# Mutating a nanobody against a ribonuclease P protein

The target was the ribonuclease P protein component from the Patescibacteria group: MLPKMHRLKSSRDFNKVFKGGKTADNLFLKIKFLKNRQNVTRFGFIIGIKFSKRAAIRNLIKRRLRAAASSLFKETKPGFDIVIWPKEAVKKETDYQALLIHLKGLLNKNDLLFI

The starting binder was a nanobody (VHH): QVQLVESGGGLVQPGGSLRLSCAASGFSISSLSILALGWFRQAPGQGLEAVAAIQTGGGYIYYADSVKGRFTISRDNSKNTLYLQMNSLRAEDTAVYYCAADDSDSYSKRRGWAYWGQGTLVTVSS

Predicted complex (target, then binder):
């Protein structure tokens, strides 16, 4: 479970990332990330109607992405706000392990792994 | 001006122990701007390897698999010093050990960490 201190919650903080963050992606995921001047990294998730009109699918993928972030937050470089979107290639069949691999790869490619 | 100075390296037999110290000056290791404190090492002809590190914000501690259960990272904020206790040393632990710190406000240098010491040599040999 992703600890509360590692959750990006306020719309203001999301908007700072949208406005000033760096963008990176692969086939499955997009991230936007910004230094936050906090001493921990926080994760936010955007899964909207453009991804799926079905709330059950949106909630399923959100839970899996949150689980992937929960597995990675101790390995993630501190001091960033990171917002994550699933891309069209993500389907209801895309399991937690696949999302974990793609998220970690994207963090690594962008020098966001702690070590 | 920021400085990290390592000490405590030397020659030790396999199975032995050493304690490395890293004295920080020009900043407080307990400052909220310090995001991480850690130890890296470089063996001859090898790349730089992370050994142990503390994320200050949550107190999370990383250890490389090769040192888990043998090495312990710690700090003493009143002495502004980071430590690495190395037990059950092996020949493969032979390396130059570097202290490092990451600061939210500073330009990153190596491996994305802002401040680096000059290193202390640890040789594990019979």

The site consisted mostly of target loops, taking in Met5 and His6, Arg37 to Val40, Thr76, Pro78, Gly79, and the C-terminal Phe114 and Ile115. Lys35 lay on a strand, and Phe73 to Glu75 were helical. Residues are numbered sequentially along each chain, not by an antibody scheme. All structures and binding changes here were predicted by computation, not observed in an experiment.

## 1. Arg111 to Ala and Trp113 to Ile

With Arg111 mutated to Ala and Trp113 to Ile, both in CDR3, the binder was predicted to bind far worse than the start. Trp113 had rested against target Phe114, while Arg111 only grazed target Lys77 and Ile115.

The candidate could not be placed reliably on the target, so there were no new contacts to inspect. Losing an aromatic partner for Phe114 was a reasonable explanation, but neither mutation was tested alone. The start remained the working design.

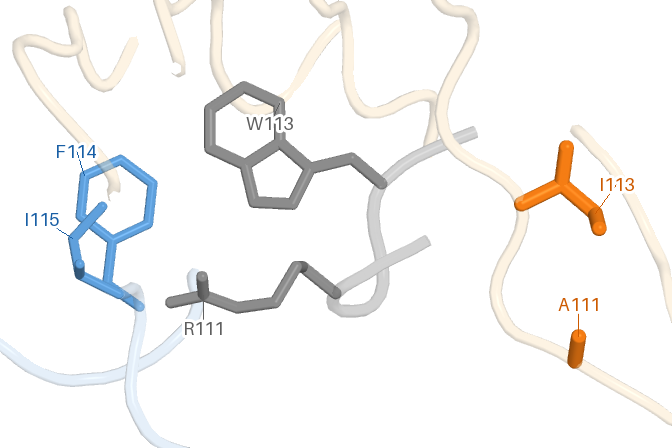
Arg111 to Ala and Trp113 to Ile, overlaid on the earlier pose near target Phe114 and Ile115, with old side chains gray, new ones orange and target residues blue. Only one of the repeated predictions is pictured each time, with dashes for its possible hydrogen bonds; the description keeps to bonds found in a majority of the models.

## 2. Ala53 to Tyr and Gly57 to Ile

When CDR2 took Ala53 to Tyr and Gly57 to Ile, the complex was expected to form much less readily. Ala53 had sat against target Phe114, and Gly57 had brushed target Met5, Asn39 and Val40.

No dependable binding arrangement emerged. Both mutations added bulk near the target, so crowding was possible, but this candidate could not show which position was responsible. Neither was kept.

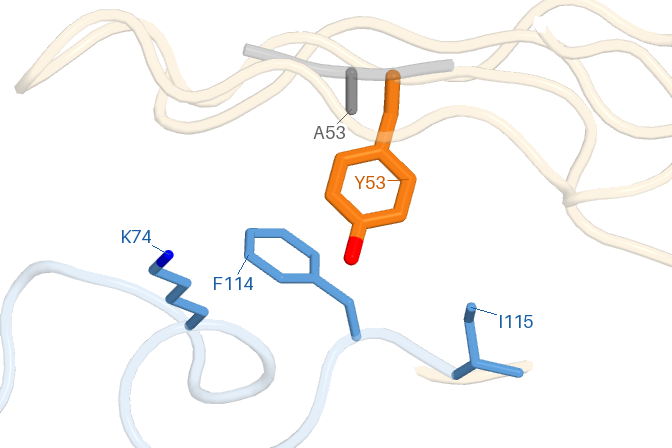
Ala53 to Tyr, with target Lys74, Phe114 and Ile115.

## 3. Tyr60 to Asp and Gly112 to Asp

The candidate carrying Tyr60 to Asp and Gly112 to Asp was predicted to bind far less avidly than the working design. In CDR2, Tyr60 had hydrogen-bonded to target His6 and lain against Phe73 and Lys74. In CDR3, Gly112 had only skimmed target Lys77.

Aspartate has neither the reach nor the broad ring of tyrosine, and it also restricts a backbone more than glycine does. Either effect could have mattered. The candidate had no trustworthy placement and was dropped.

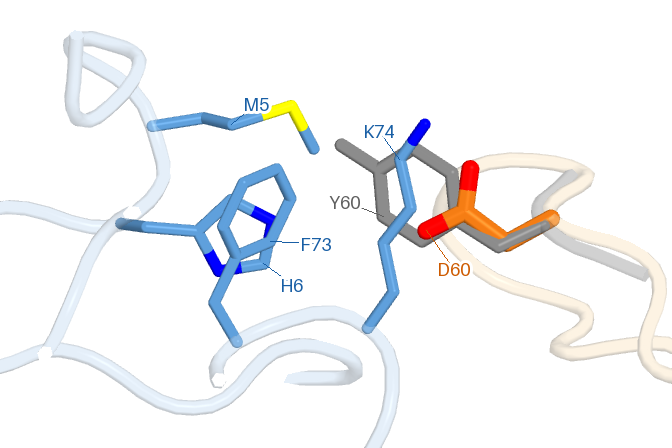
Tyr60 to Asp, overlaid on the earlier pose, with target Met5, His6, Phe73 and Lys74.

## 4. Gln55 to Ser and Asp105 to Ser

The model estimated that Gln55 to Ser together with Asp105 to Ser greatly diminished binding. Gln55, in CDR2, had hydrogen-bonded to the backbone of target Lys74 and Thr76 while touching Pro78 and Phe114. Asp105, in CDR3, had formed a salt bridge with target Arg37.

Serine was probably too short to replace the glutamine, and it lacked the aspartate's charge. The resulting complex was too uncertain to show what survived, and the working design stayed unchanged.

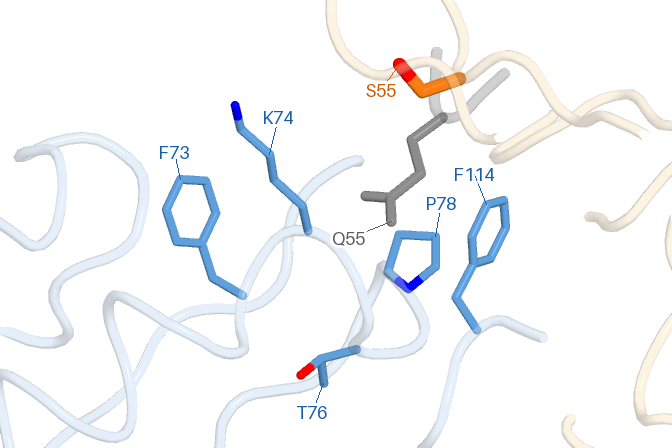
Gln55 to Ser, overlaid on the earlier pose, with target Lys74, Thr76, Pro78 and Phe114.

## 5. Tyr60 to His and Arg111 to Ile

Tyr60 to His with Arg111 to Ile came out as a large predicted impairment. Histidine kept a ring and hydrogen-bonding groups, but being shorter, it may not have reached target His6 while also covering Phe73 and Lys74. Isoleucine removed a positive charge from beside target Lys77 and Ile115.

No reliable complex was available to check either idea, and the pair was discarded. Both Tyr60 replacements had fared badly, although each came with a second mutation.

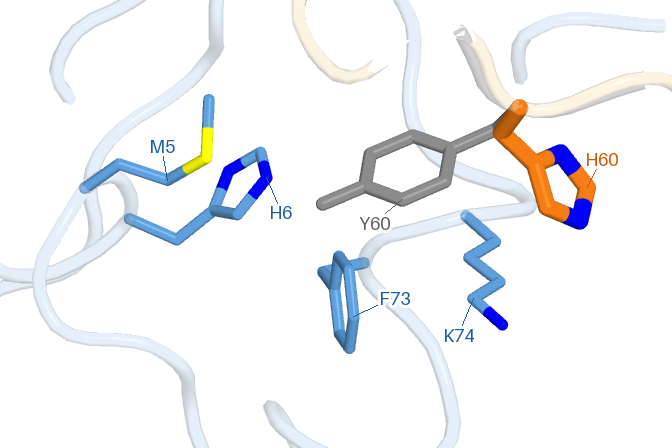
Tyr60 to His, overlaid on the earlier pose, with target Met5, His6, Phe73 and Lys74.

## 6. Leu35 to Glu

With Leu35 to Glu in CDR1, the binder's modelled binding was far worse, and the mutation was not kept. Leucine had nestled against target Asn39 and Pro78, whereas the glutamate candidate found no convincing fit.

A proline ring offers a nonpolar surface that suits leucine. Glutamate there would probably have had to shed water from its charged group with little compensation.

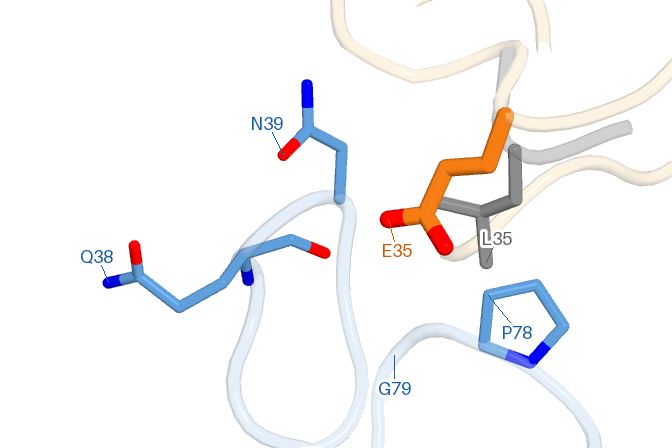
Leu35 to Glu, overlaid on the earlier pose, with target Gln38, Asn39, Pro78 and Gly79.

## 7. Ala36 to Tyr

After Ala36 to Tyr, also in CDR1, the complex was predicted to form far less readily. The alanine methyl group had met target Phe114, which was also contacted by binder Ala53, Gln55, Tyr62 and Trp113.

An extra ring beside a phenylalanine can look attractive, but this one was already well surrounded. Tyrosine most likely did not fit, though the candidate's geometry was too uncertain to confirm a clash. Alanine stayed.

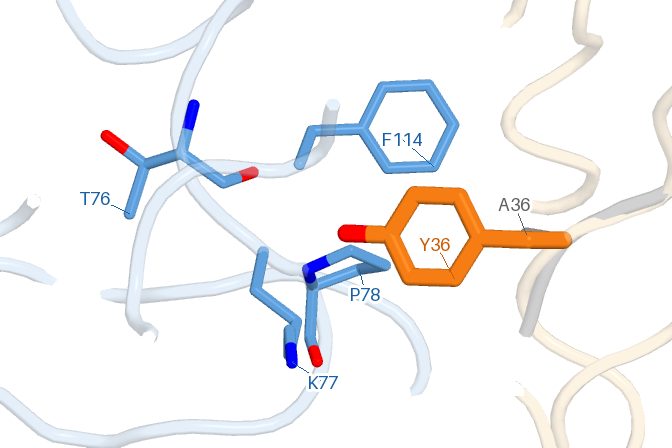
Ala36 to Tyr, overlaid on the earlier pose, with target Thr76, Lys77, Pro78 and Phe114.

## 8. Tyr107 to Ala

The Tyr107 to Ala candidate was predicted to bind more avidly than the working design. This CDR3 position made no persistent contact with the target as either tyrosine or alanine, so the contacts did not explain the gain.

An indirect effect on the loop's shape was conceivable, but that was only a guess. The candidate became the working design, and Ala107 was carried forward.

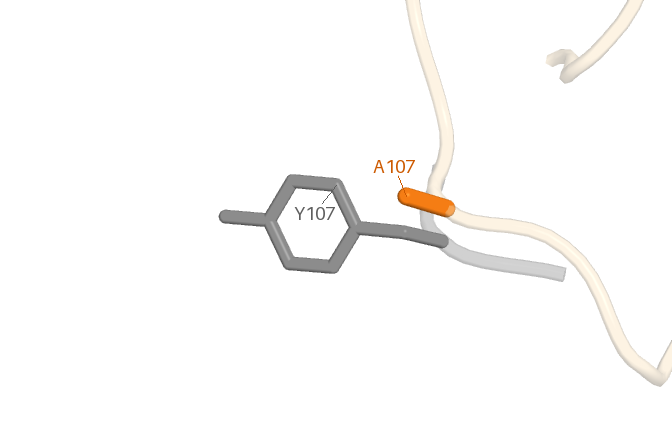
Tyr107 to Ala, with no target residue close enough to be drawn.

## 9. Gly58 to Tyr

By the model's estimate, Gly58 to Tyr sharply diminished binding relative to the new working design. This CDR2 glycine had made only glancing contact with target Met5 and Val40, and the tyrosine version could not be positioned with confidence.

Light contact does not necessarily mean spare room. The ring may have crowded the target, or the loop may have needed backbone angles that glycine adopts most easily. Gly58 was retained.

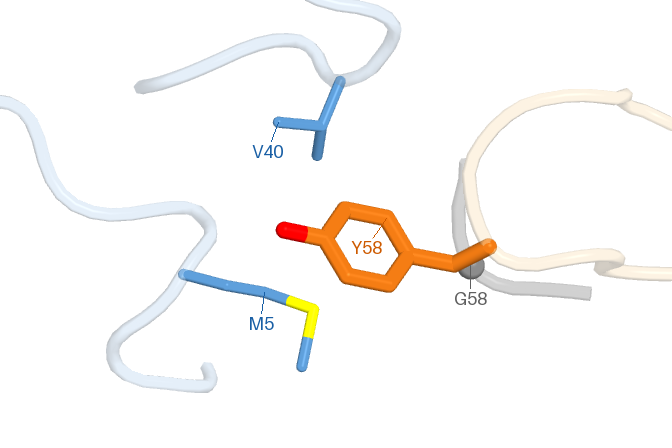
Gly58 to Tyr, with target Met5 and Val40.

## 10. Gly57 to Gln

Gly57 to Gln was computed to be a severe impairment and was set aside. The glycine had lain just within reach of target Met5, Asn39 and Val40. Glutamine might in principle have hydrogen-bonded to Asn39, but no credible complex emerged.

As with its neighbour, limited space or backbone strain seemed likely. The result also suggested that the Gly57 mutation in candidate 2 could have been enough to cause that loss.

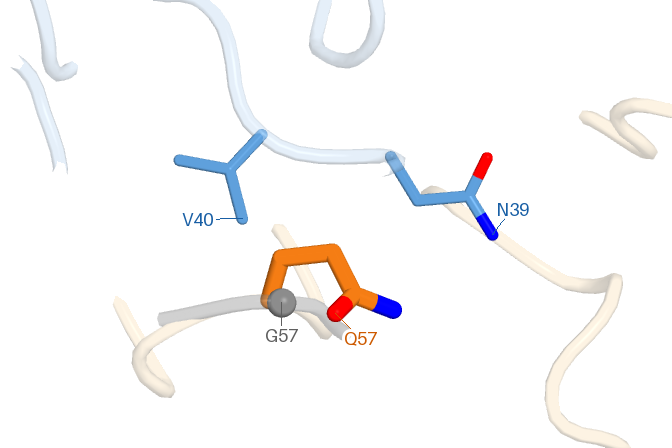
Gly57 to Gln, with target Asn39 and Val40.

## 11. Gln55 to Ser

With Gln55 to Ser as its only new mutation, the binder was expected to bind far worse. This separated the pair from candidate 4, showing a large loss even with binder Asp105 left in place.

Glutamine had been long enough to lie along target Pro78 and Phe114 and bring its amide to the backbone of Lys74 and Thr76. Backbone groups cannot easily move to meet a shorter partner, so serine probably left those bonds unmade. Its placement was unresolved, and Gln55 stayed.

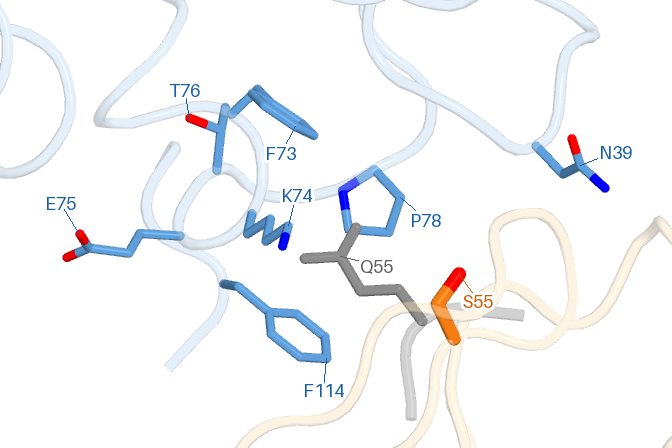
Gln55 to Ser, overlaid on the earlier pose, with target residues including Lys74, Thr76, Pro78 and Phe114.

## 12. Leu35 to Asp

Once the binder took Leu35 to Asp, its complex was predicted to form much less readily. Leucine's contact with target Asn39 and Pro78 gave way to an ill-defined arrangement, and the mutation was rejected.

Aspartate carries the same charge as glutamate on a shorter arm. Their shared outcome suggested that this patch disfavored an acid of either length, or simply needed leucine's nonpolar surface.

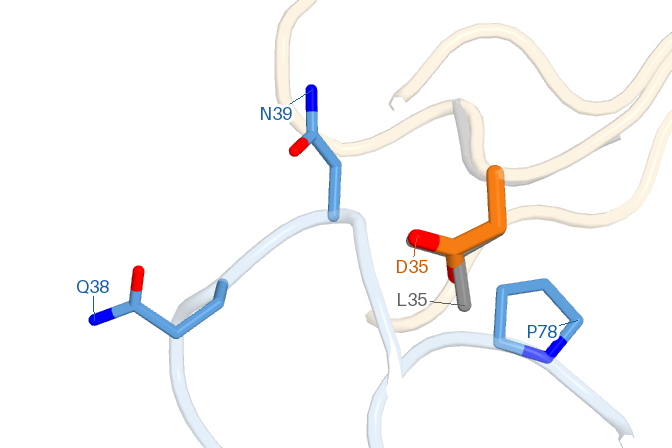
Leu35 to Asp, overlaid on the earlier pose, with target Gln38, Asn39 and Pro78.

## 13. Leu35 to Tyr and Arg111 to Phe

The candidate combining Leu35 to Tyr and Arg111 to Phe was modelled as binding far less avidly than the working design. Tyrosine brought no charge toward target Asn39 and Pro78, but it was longer and flatter than leucine. Arg111 had been in only marginal contact with target Ile115.

Shape may therefore have mattered at position 35 as well as polarity. With no reliable structure and Arg111 changed too, that remained tentative. Neither mutation went forward.

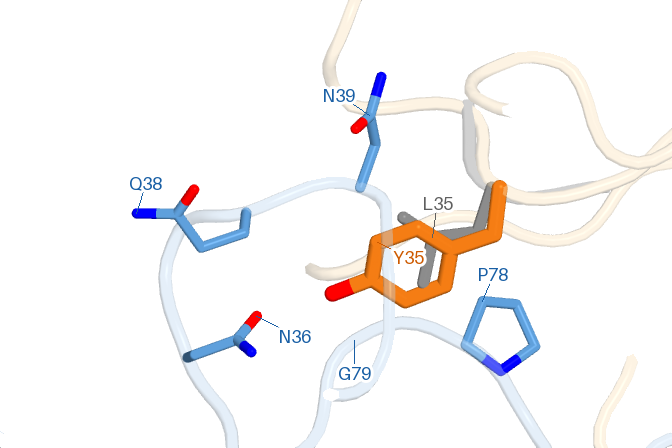
Leu35 to Tyr, overlaid on the earlier pose, with target Asn36, Gln38, Asn39, Pro78 and Gly79.

## 14. Gln55 to Arg and Gly58 to Tyr

The model estimated that Gln55 to Arg plus Gly58 to Tyr heavily diminished binding, and it gave no clear binding geometry. Arginine is longer than glutamine and charged, so it may have fitted poorly against the backbone of target Lys74 and Thr76.

However, Gly58 to Tyr, beside target Met5 and Val40, had already caused a large loss alone. The pair thus said little about arginine itself, and both were dropped.

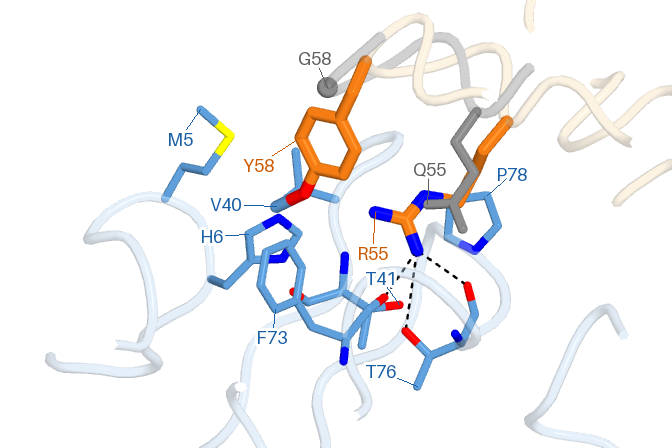
Gln55 to Arg and Gly58 to Tyr, with target residues including Met5, Val40, Thr76 and Pro78.

## 15. Ala53 to Lys and Ile61 to Thr

Ala53 to Lys with Ile61 to Thr, both in CDR2, was a predicted improvement. Lys53 kept alanine's contact with target Phe114 and added a hydrogen bond to that residue's backbone. Position 61 had no lasting target contact before or after. Elsewhere, binder Tyr62 gained contact with target Lys74 and a hydrogen bond to its backbone, while binder framework residue Ala50 lost contact with target Ile115.

Lysine's flexible carbon chain can lie along a ring while its amine reaches a carbonyl, which plausibly suited this spot. Still, neither mutation was isolated, so the credit belonged to the pair. Both joined Ala107 in the working design.

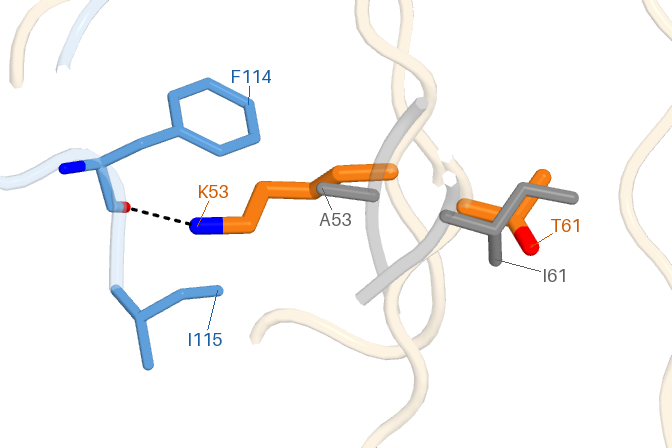
Ala53 to Lys and Ile61 to Thr, with target Phe114 and Ile115.

## 16. Gly57 to Leu

With Gly57 to Leu in place, the binder was predicted to bind far worse than the updated working design. Glycine's faint contacts with target Met5, Asn39 and Val40 were not replaced by any well-defined interface, and the mutation was not kept.

Polar glutamine and nonpolar leucine had now each lost on their own. That pointed to size or backbone geometry as the likely constraint, more than polarity.

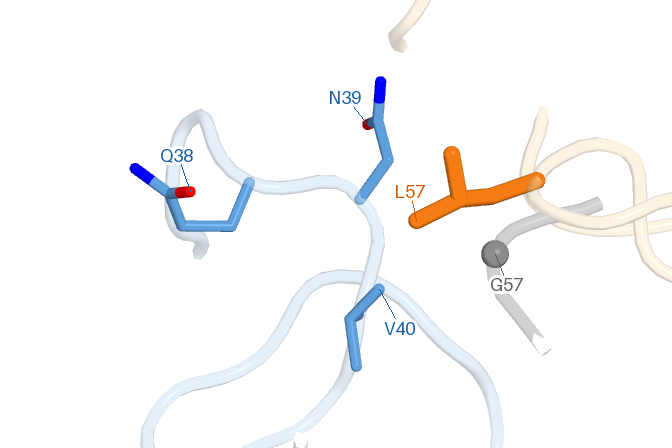
Gly57 to Leu, with target Gln38, Asn39 and Val40.

## The resulting design and what the target wanted

Candidate 15 was the best overall, carrying Ala53 to Lys, Ile61 to Thr and Tyr107 to Ala: QVQLVESGGGLVQPGGSLRLSCAASGFSISSLSILALGWFRQAPGQGLEAVAKIQTGGGYTYYADSVKGRFTISRDNSKNTLYLQMNSLRAEDTAVYYCAADDSDSASKRRGWAYWGQGTLVTVSS

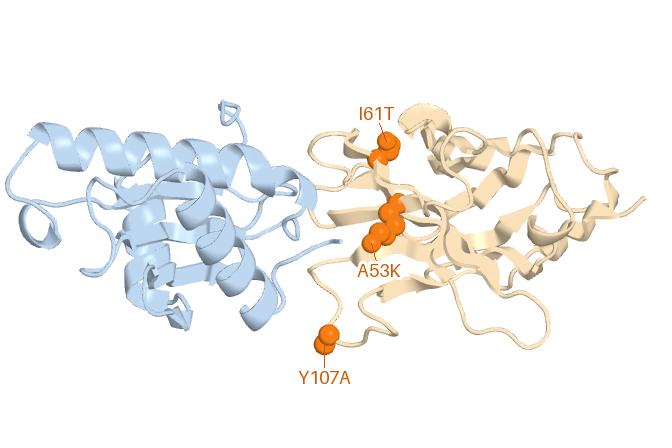
The whole final complex, with the target pale blue, the binder pale orange and the side chains that differ from the start as orange spheres.

This design was predicted to bind far better than the start, with a confidently modelled interface carried mainly by CDR1 and CDR2. The starting contacts of binder Ser104, Asp105 and Trp113 no longer featured, and binder Lys109 sat near target Lys35, a possibly unfavorable pairing of like charges.

In CDR1, the predictions favored nonpolar Leu35 against target Asn39, Pro78 and Gly79, with binder Leu32 also meeting Asn39, and a small Ala36 against target Phe114. In CDR2, they favored side chains able both to pack and to hydrogen-bond. Gln55 reached the backbone of target Lys74 and Thr76, Tyr62 that of Lys74, and Lys53 that of Phe114, while Tyr60 bonded to target His6. Of these, only Gln55 was tested alone, and Lys53 was favored in company with Thr61. Away from the contacts, alanine was preferred to tyrosine at binder position 107.

The predictions argued against an acid at binder position 35, a large ring at 36, a short side chain at 55, and added bulk at Gly57 or Gly58, however lightly those glycines touched the target.